# Reshaping a nanobody against ATP synthase subunit d

An isoleucine stands amid charged residues in the tail of the target, mitochondrial ATP synthase subunit d from Gongylonema pulchrum. The starting nanobody gathered around this hydrophobic side chain and reached across neighboring helices bearing acidic and aromatic residues.

Target sequence: MDKLLPKKTKEELEAIARDNSLAPDKKYVKFHDVFNELDAEIKEKLPLPPMYAGLHDETKTKIRAIFREKTSFDEKQEKLENLYQTLSEEEKKLAPEWGEIRR

Starting nanobody: QVQLQESGGGLVQAGGSLRLSCTYSGQILLIFTMGWFRQAPGKERETVATIRLRSGTTQYADAVKGRFTISRDNAKDTVYLEMNSLKPEDTAVYYCASRGGVLYPPPKINWGQGTQVTVSS

The predicted pose of the binder on its target:
């Protein structure tokens, strides 16, 4: 991750991480906004989060396309949840951390 | 992290109505979906209704569709379950739950303490 990011971006992320006036949930939104403004070339090189590692390549390609968009944090969440609902039950089992609320 | 407080349960006659409330607090930007779940004695917990807090998108179990309404009041950090035309089979402990979005891996599920709903015939 660090090798792929511009120095300015790493400094921005570090500043957010160190800001003790921000609650953790606010930090996650700010981190997203920093990543959201990266050039598409850089976004294409970034690895997907490990929770997606077991999914089929077609699904991973769709996830990458969503991450490339300069949409809001909430819009990306909606699109990812909608994508999940299109998966087979077999594939949903490969990403247990991604599902709807379950018991 | 995220704290959930349920209220509104009780005893009601069949055909009656009841409204459950769930107030959430803490790191609320982590919450993507809120839901109501229920567990009757000897049965597994089941989904009743869910709502995505920002879009308002809802889903309902077939057994409650047309009778129950989930809603949100984001200004009060509260989600409601309006239950109408109650039947004895709706008797259960009702739980509020929250789930974070996938942009905060791993998504964490938080459960309330539960509130008893009893529907007498």
């Amino acid at each position: 991750m660090d090798k792929l990011l511009p120095k300015k971006t790493k400094e921005e992320l570090e500043a957010i991480a160190r800001d003790n006036s921000l609650a953790p949930d606010k930090k996650y939104v700010k981190f997203h906004d920093v990543f959201n403004e990266l050039d598409a070339e850089i976004k294409e090189k970034l690895p997907l989060p490990p929770m997606y590692a077991g999914l089929h390549d077609e699904t991973k390609t769709k996830i990458r396309a969503i991450f490339r968009e300069k949409t809001s944090f909430d819009e990306k969440q909606e699109k990812l949840e909608n994508l999940y609902q299109t998966l087979s039950e077999e594939e949903k089992k490969l990403a247990p951390e991604w599902g709807e609320i379950r018991r | 992290q995220v704290q959930l407080q349920e209220s509104g349960g009780g005893l009601v006659q069949a055909g009656g109505s009841l409204r459950l409330s769930c107030t959430y607090s803490g790191q609320i930007l982590l919450i993507f979906t809120m839901g109501w779940f229920r567990q009757a004695p000897g049965k597994e917990r089941e989904t009743v209704a869910t709502i995505r807090l920002r879009s308002g998108t809802t889903q309902y179990a077939d057994a409650v569709k047309g009778r129950f309404t989930i809603s949100r009041d984001n200004a009060k950090d509260t989600v409601y379950l309006e239950m109408n035309s109650l039947k004895p089979e709706d008797t259960a402990v009702y739980y509020c739950a929250s789930r974070g979005g996938v942009l905060y891996p791993p998504p964490k599920i938080n459960w309330g303490q539960g509130t008893q709903v009893t529907v007498s015939s």

All structures and binding outcomes here were computed, and none was measured. Residues are numbered sequentially along each chain, without an antibody numbering scheme. Mutations always belong to the binder, and each candidate was built on, and compared with, the best design so far.

## P105I and I109W

In CDR3, P105 had no lasting target contact, while I109 rested on the target's tail isoleucine, I101. Predicted binding was about the same after both mutations, and they were dropped. I105 met target Y28 and W109 covered target E100 and I101, but binder T33 and A97 left I101, possibly offsetting the gains.

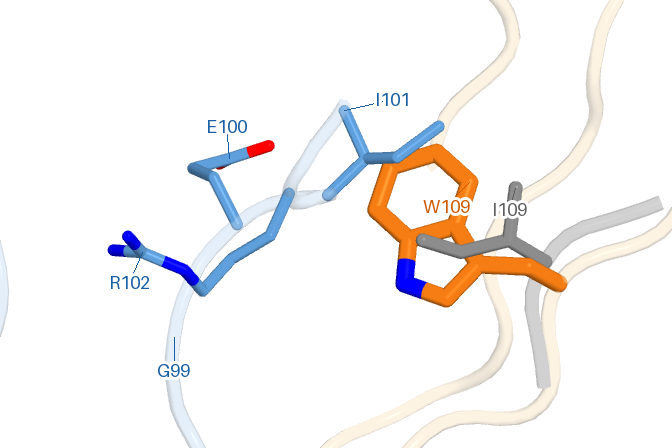
I109W beside target E100 and I101, with the old side chain gray, the new one orange and target residues blue. The close-ups each come from a single predicted structure, whose polar contacts are dashed; the description keeps to bonds found in a majority of the models.

## R52H and Y104D

R52 in CDR2 formed a salt bridge with target E78 and a hydrogen bond to N82. Y104 in CDR3 lay against target Y28 and F73. This candidate was expected to be a far weaker binder and was discarded. It had no reliable pose, so the lost charge pair and the lost ring were both possible causes.

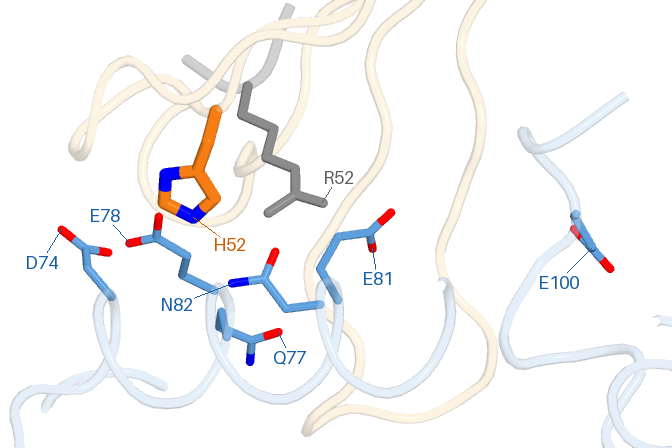
R52H near target E78, E81 and N82.

## I28T

I28 in CDR1 hydrogen-bonded to target D25 through its backbone. The mutation was computed to be neutral and was not kept. T28 only grazed D25, suggesting that little depended on that bond.

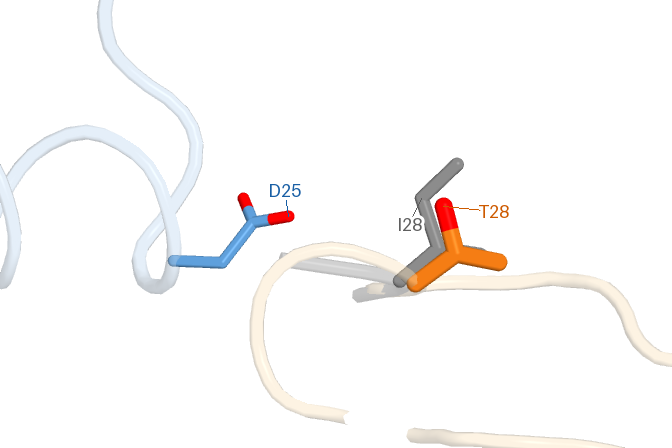
I28T beside target D25.

## I28T and P107A

I28T was next paired with a mutation of CDR3 P107, which touched target M51 and E97. Predicted binding hardly moved, and neither was retained. A107 just brushed E97, so the proline's packing appeared dispensable.

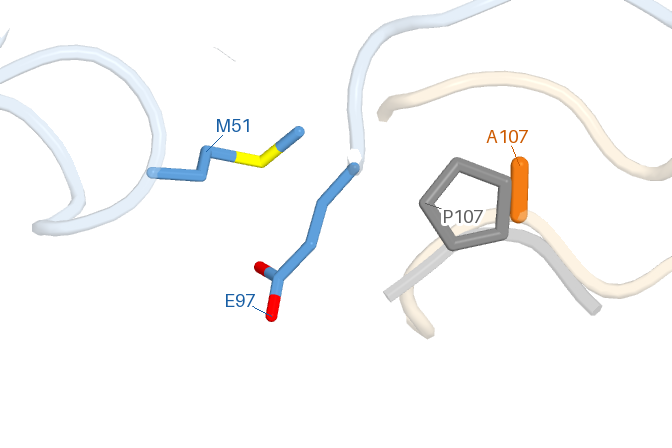
P107A with target M51 and E97.

## L30R and R54N

L30 in CDR1 leaned on target D25 and Y28, while R54 in CDR2 formed a salt bridge with target D74. The pair was predicted to leave the complex about as stable as before and was set aside. R30 took over the bridge as N54 all but lost contact, so one charge pair may simply have replaced another.

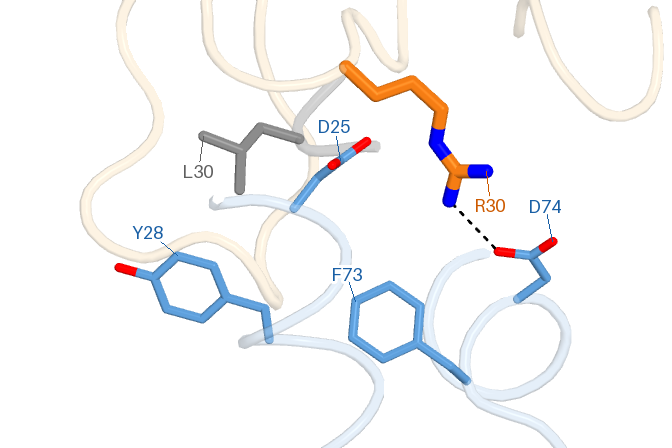
L30R among target D25, Y28, F73 and D74.

## F32Y and S98N

F32 in CDR1 lay across target Q77, E78 and E81, and S98 in CDR3 scarcely reached target I101. Together the mutations were computed to be unfavorable and were rejected. No dependable pose emerged to explain why.

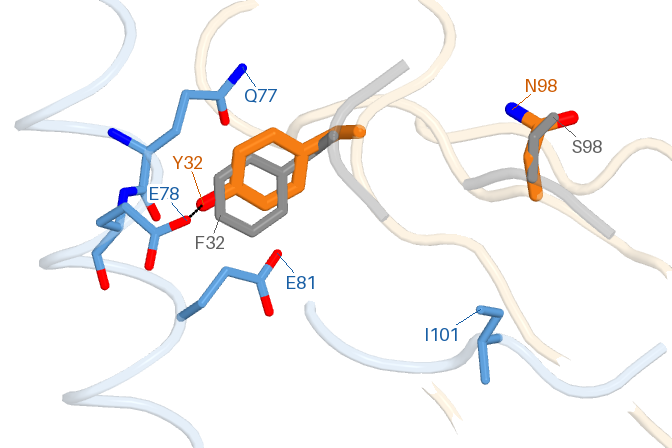
F32Y and S98N with target Q77, E78, E81 and I101.

## P105E

P105, which lacked a steady partner, was now mutated alone. Predicted binding was stronger, and this became the best design so far. E105 settled against target Y28, while the backbones of binder V102 and L103 gained hydrogen bonds to target Y52. Replacing the rigid proline with a polar residue may have let CDR3 seat better.

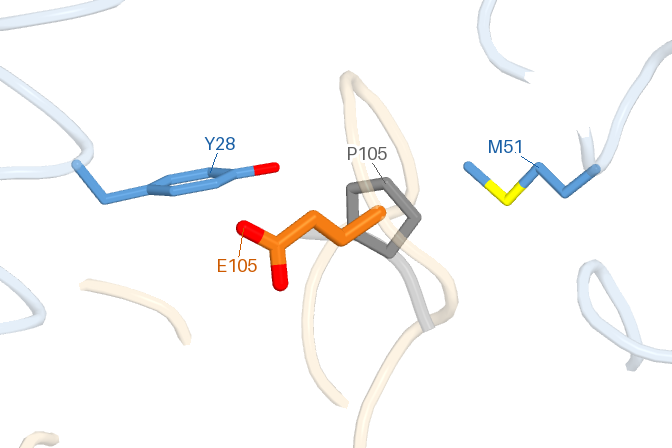
P105E beside target Y28 and M51.

## L103E

L103 in CDR3 nestled among target F67, F73, K76, Q77 and L80, with a backbone hydrogen bond to Y52. Glutamate was predicted to destabilize the complex severely, so leucine stayed. No trustworthy pose was found, but burying a charge in this largely hydrophobic pocket would probably be costly.

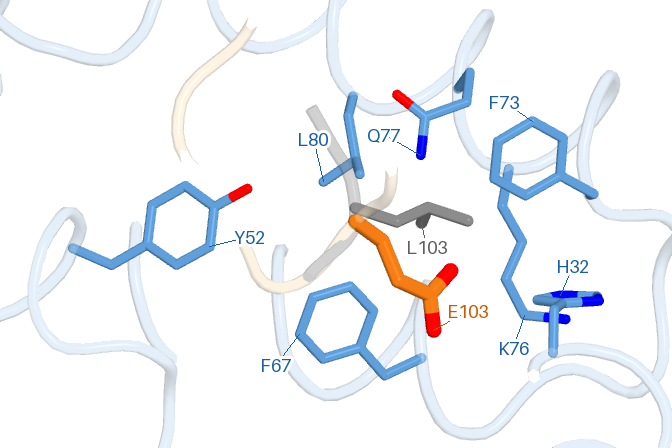
L103E at the pocket formed by target F67, F73, K76, Q77 and L80.

## I109V

I109 still rested on target I101. Shortening it made no clear difference to predicted binding, and the mutation was not adopted. V109 hardly reached I101, implying that this hydrophobic contact contributed little.

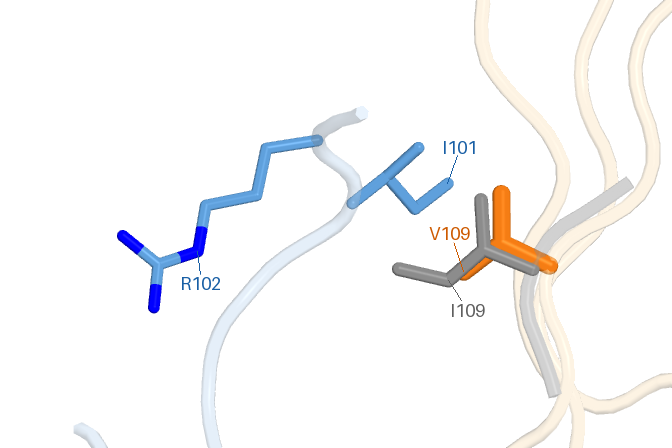
I109V near target I101 and R102.

## F32D and G35R

F32 covered target Q77, E78 and E81, while G35, also in CDR1, skimmed target I101. The pair was computed to be highly unfavorable and was abandoned. Without a credible pose the cause remained uncertain: aspartate might repel the glutamates, and arginine might not fit a glycine's space.

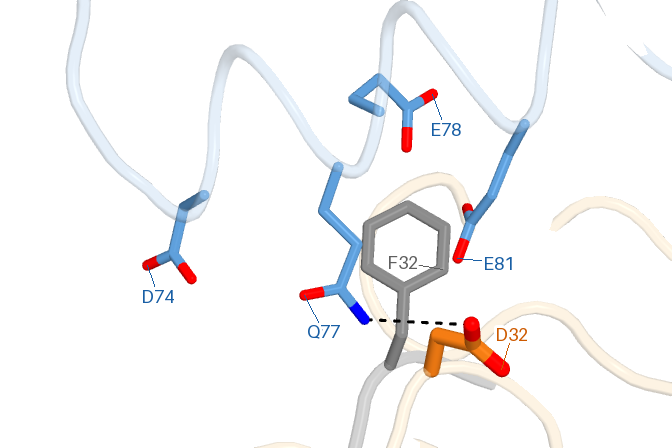
F32D facing target D74, Q77, E78 and E81.

## Y104L and P107E

Y104 now touched target Y28 and H32, and P107 lightly contacted target E97 and G99. Predicted binding was weaker, and both mutations were dropped. L104 met target Y28 and F73, E107 lay against target E97, and CDR3 lost its backbone bonds to target Y52. Losing the ring or bringing two acids together could have been responsible.

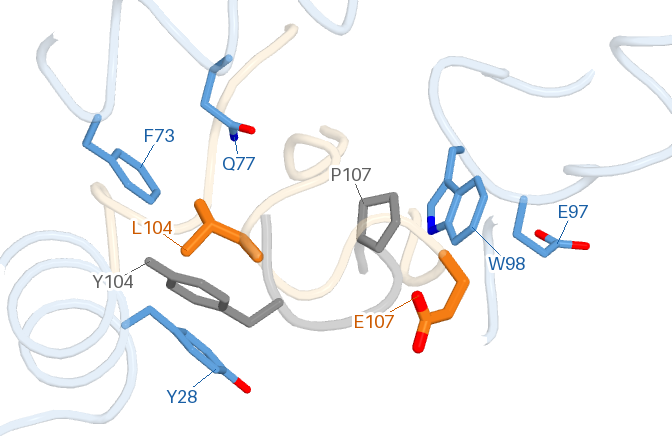
Y104L and P107E with target Y28, F73 and E97, the old binder overlaid on the new pose.

## F32Y and Y104D

F32 contacted target Q77, E78 and E81, while Y104 lay on target Y28 and H32. The resulting candidate was expected to be a weaker binder and was not kept. Y32 hydrogen-bonded to target E78, and D104 bonded to target Y28 and touched P49. These polar contacts may not have repaid the lost aromatic packing at 104.

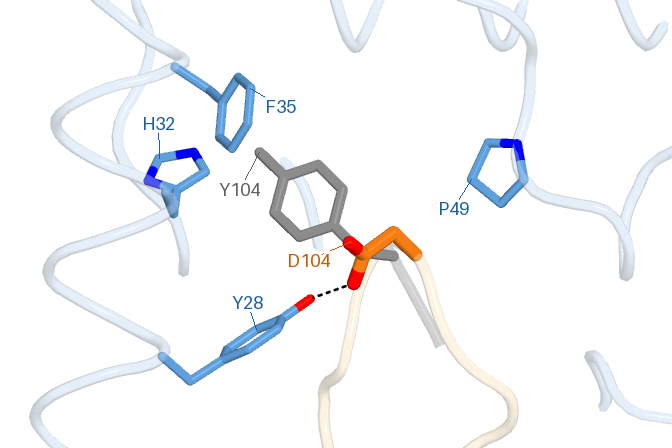
Y104D among target Y28, H32, F35 and P49.

## E105Q

E105 sat against target Y28. Removing its charge left predicted binding essentially level, and glutamate remained. Q105 only brushed target Y28 and M51, so the earlier gain probably required neither the negative charge nor close packing there.

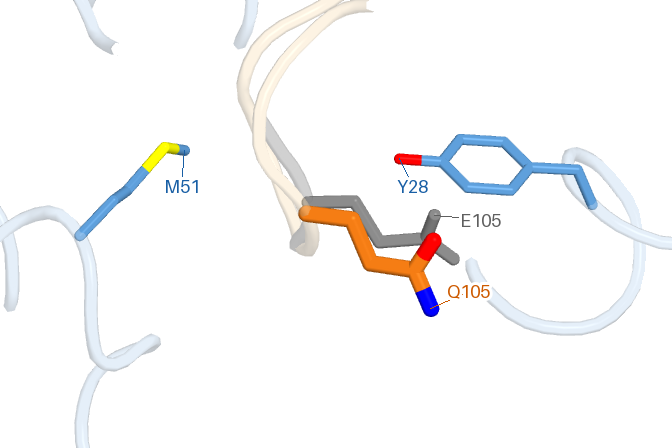
E105Q beside target Y28 and M51.

## T33K and I109D

T33 in CDR1 made only glancing contact with target E81 and I101, and I109 lay on I101. The pair was predicted to stabilize the complex and became the best design so far. K33 formed a salt bridge with target E81, replacing one from binder R99, bonded to the target's G99 backbone and lay along I101. D109 kept the I101 contact and bonded to the target's R102 backbone. Lysine plausibly suited this spot by combining a long nonpolar stem with a charged tip, though either mutation could have contributed.

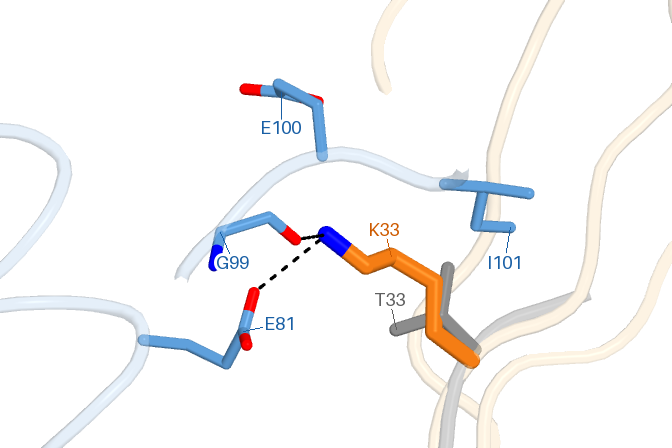
T33K with target E81, G99, E100 and I101.

## Q27F and K33H

Q27 in CDR1 touched target P24 and D25, while K33 linked target E81 to the tail. Predicted binding was much weaker, and the candidate was rejected. F27 kept glutamine's partners, but H33 scarcely reached E81 or I101. The shorter, mostly neutral histidine was the likelier cause, although it was not tested alone.

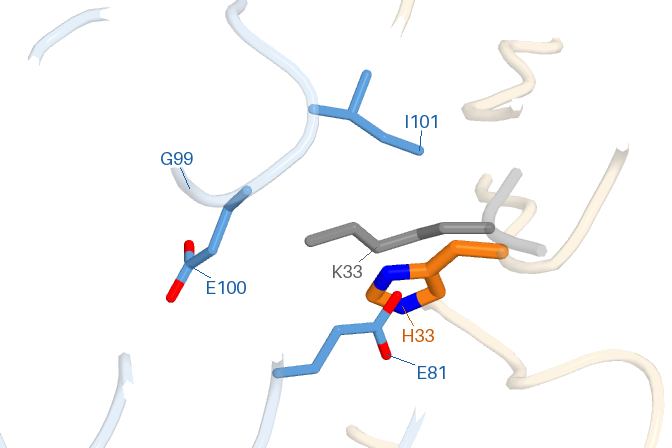
K33H near target E81, G99 and I101.

## K33Y

K33, with its salt bridge to target E81 and contacts to G99 and I101, was then mutated by itself. Tyrosine was computed to be unfavorable, so lysine stayed. Y33 rested on E81 and I101 and bonded to the I101 backbone, but the salt bridge vanished and binder W111 lost target R102. Bulk and hydrogen bonding apparently could not substitute for lysine's flexible, charged side chain.

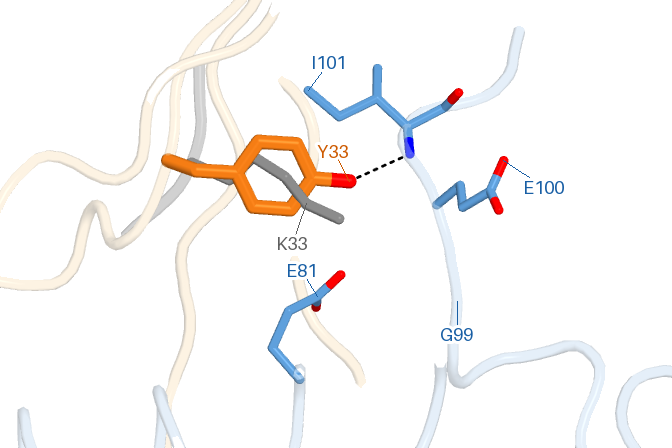
K33Y with target E81, G99 and I101.

## L29W

L29 in CDR1 lay against target D25 and K26, with a backbone hydrogen bond to D25. The mutant was expected to be a much weaker binder and was discarded. W29 kept both partners and added target V29, but binder Q27, I28 and L30 lost contacts with target P24, D25 and Y28, respectively. The large ring probably displaced the surrounding loop.

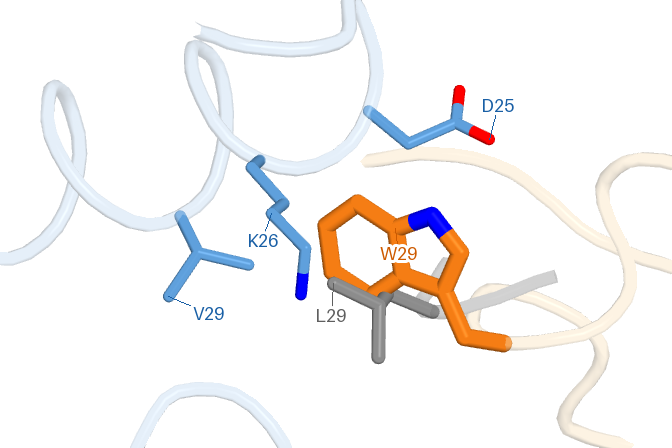
W29 and the leucine it replaced in L29W, against target D25, K26 and V29.

## F32Y and G100R

F32 now rested on target Q77 and E81, and G100 in CDR3 had no stable partner. The pair strengthened predicted binding and became the best design so far. Y32 kept the same partners, R100 formed a salt bridge with target D25, and binder K33 gained one with target E100. The added charge pairing was a plausible explanation, but neither mutation was tested alone.

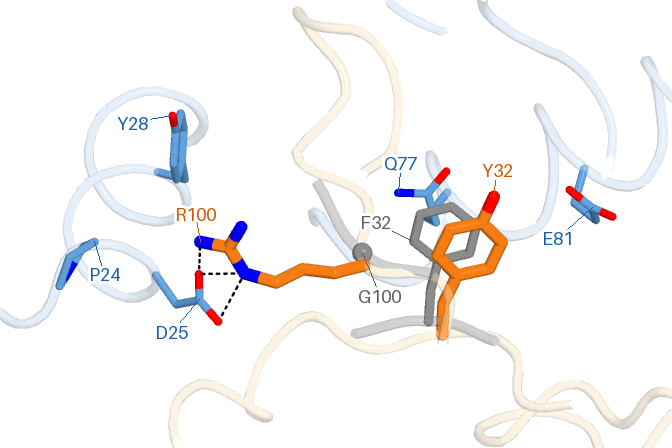
F32Y and G100R with target D25, Q77 and E81.

## I28T and K108I

I28 by now only grazed target D25, and K108 in CDR3 had no persistent contact. Predicted binding was practically unchanged, and neither mutation was kept. T28 and I108 stayed similarly detached, which probably explained the indifference.

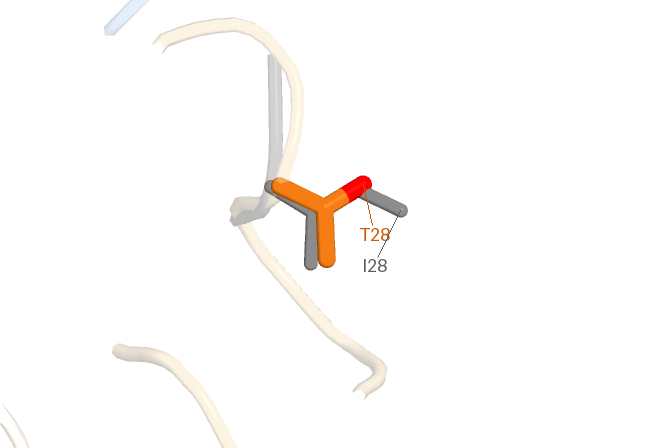
I28T, with no target residue close enough to be drawn.

## The resulting design

The best design overall carried F32Y, T33K, G100R, P105E and I109D. It was predicted to bind far more strongly than the start, with a confidently modelled interface.

Final nanobody: QVQLQESGGGLVQAGGSLRLSCTYSGQILLIYKMGWFRQAPGKERETVATIRLRSGTTQYADAVKGRFTISRDNAKDTVYLEMNSLKPEDTAVYYCASRRGVLYEPPKDNWGQGTQVTVSS

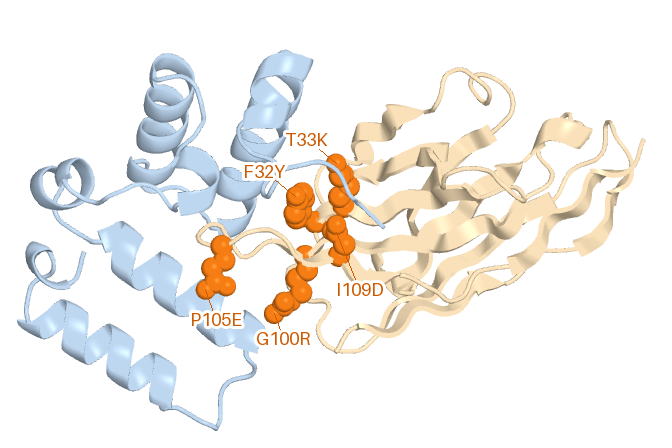
The final complex, with the target pale blue, the binder pale orange and the mutated side chains as orange spheres.

## What this target wants from a binder

The predictions favored long, positively charged side chains facing the target's acids. In the final model, binder K33 paired with target E81 and E100, R52 with E78, R54 with D74, and R100 with D25. The evidence was most direct for K33, whereas R54 could be replaced when an arginine at 30 took over.

They also favored hydrophobic residues on the target's aromatic patch: binder L103 beside target H32 and F73, and Y104 against target H32, F35 and F67. Elsewhere, they supported keeping leucine at binder position 29, a ring at 32, and a polar residue instead of proline at 105. Binder F37, R99, D109 and W111 helped enclose target I101, with hydrogen bonds securing the tail's backbone. Binder positions 28, 108 and 109 appeared tolerant.

The predictions argued against a charge at binder position 103, tryptophan at 29 and rings at 33. Every candidate that removed the ring at 32 or 104 also had weaker predicted binding, although each carried a second mutation.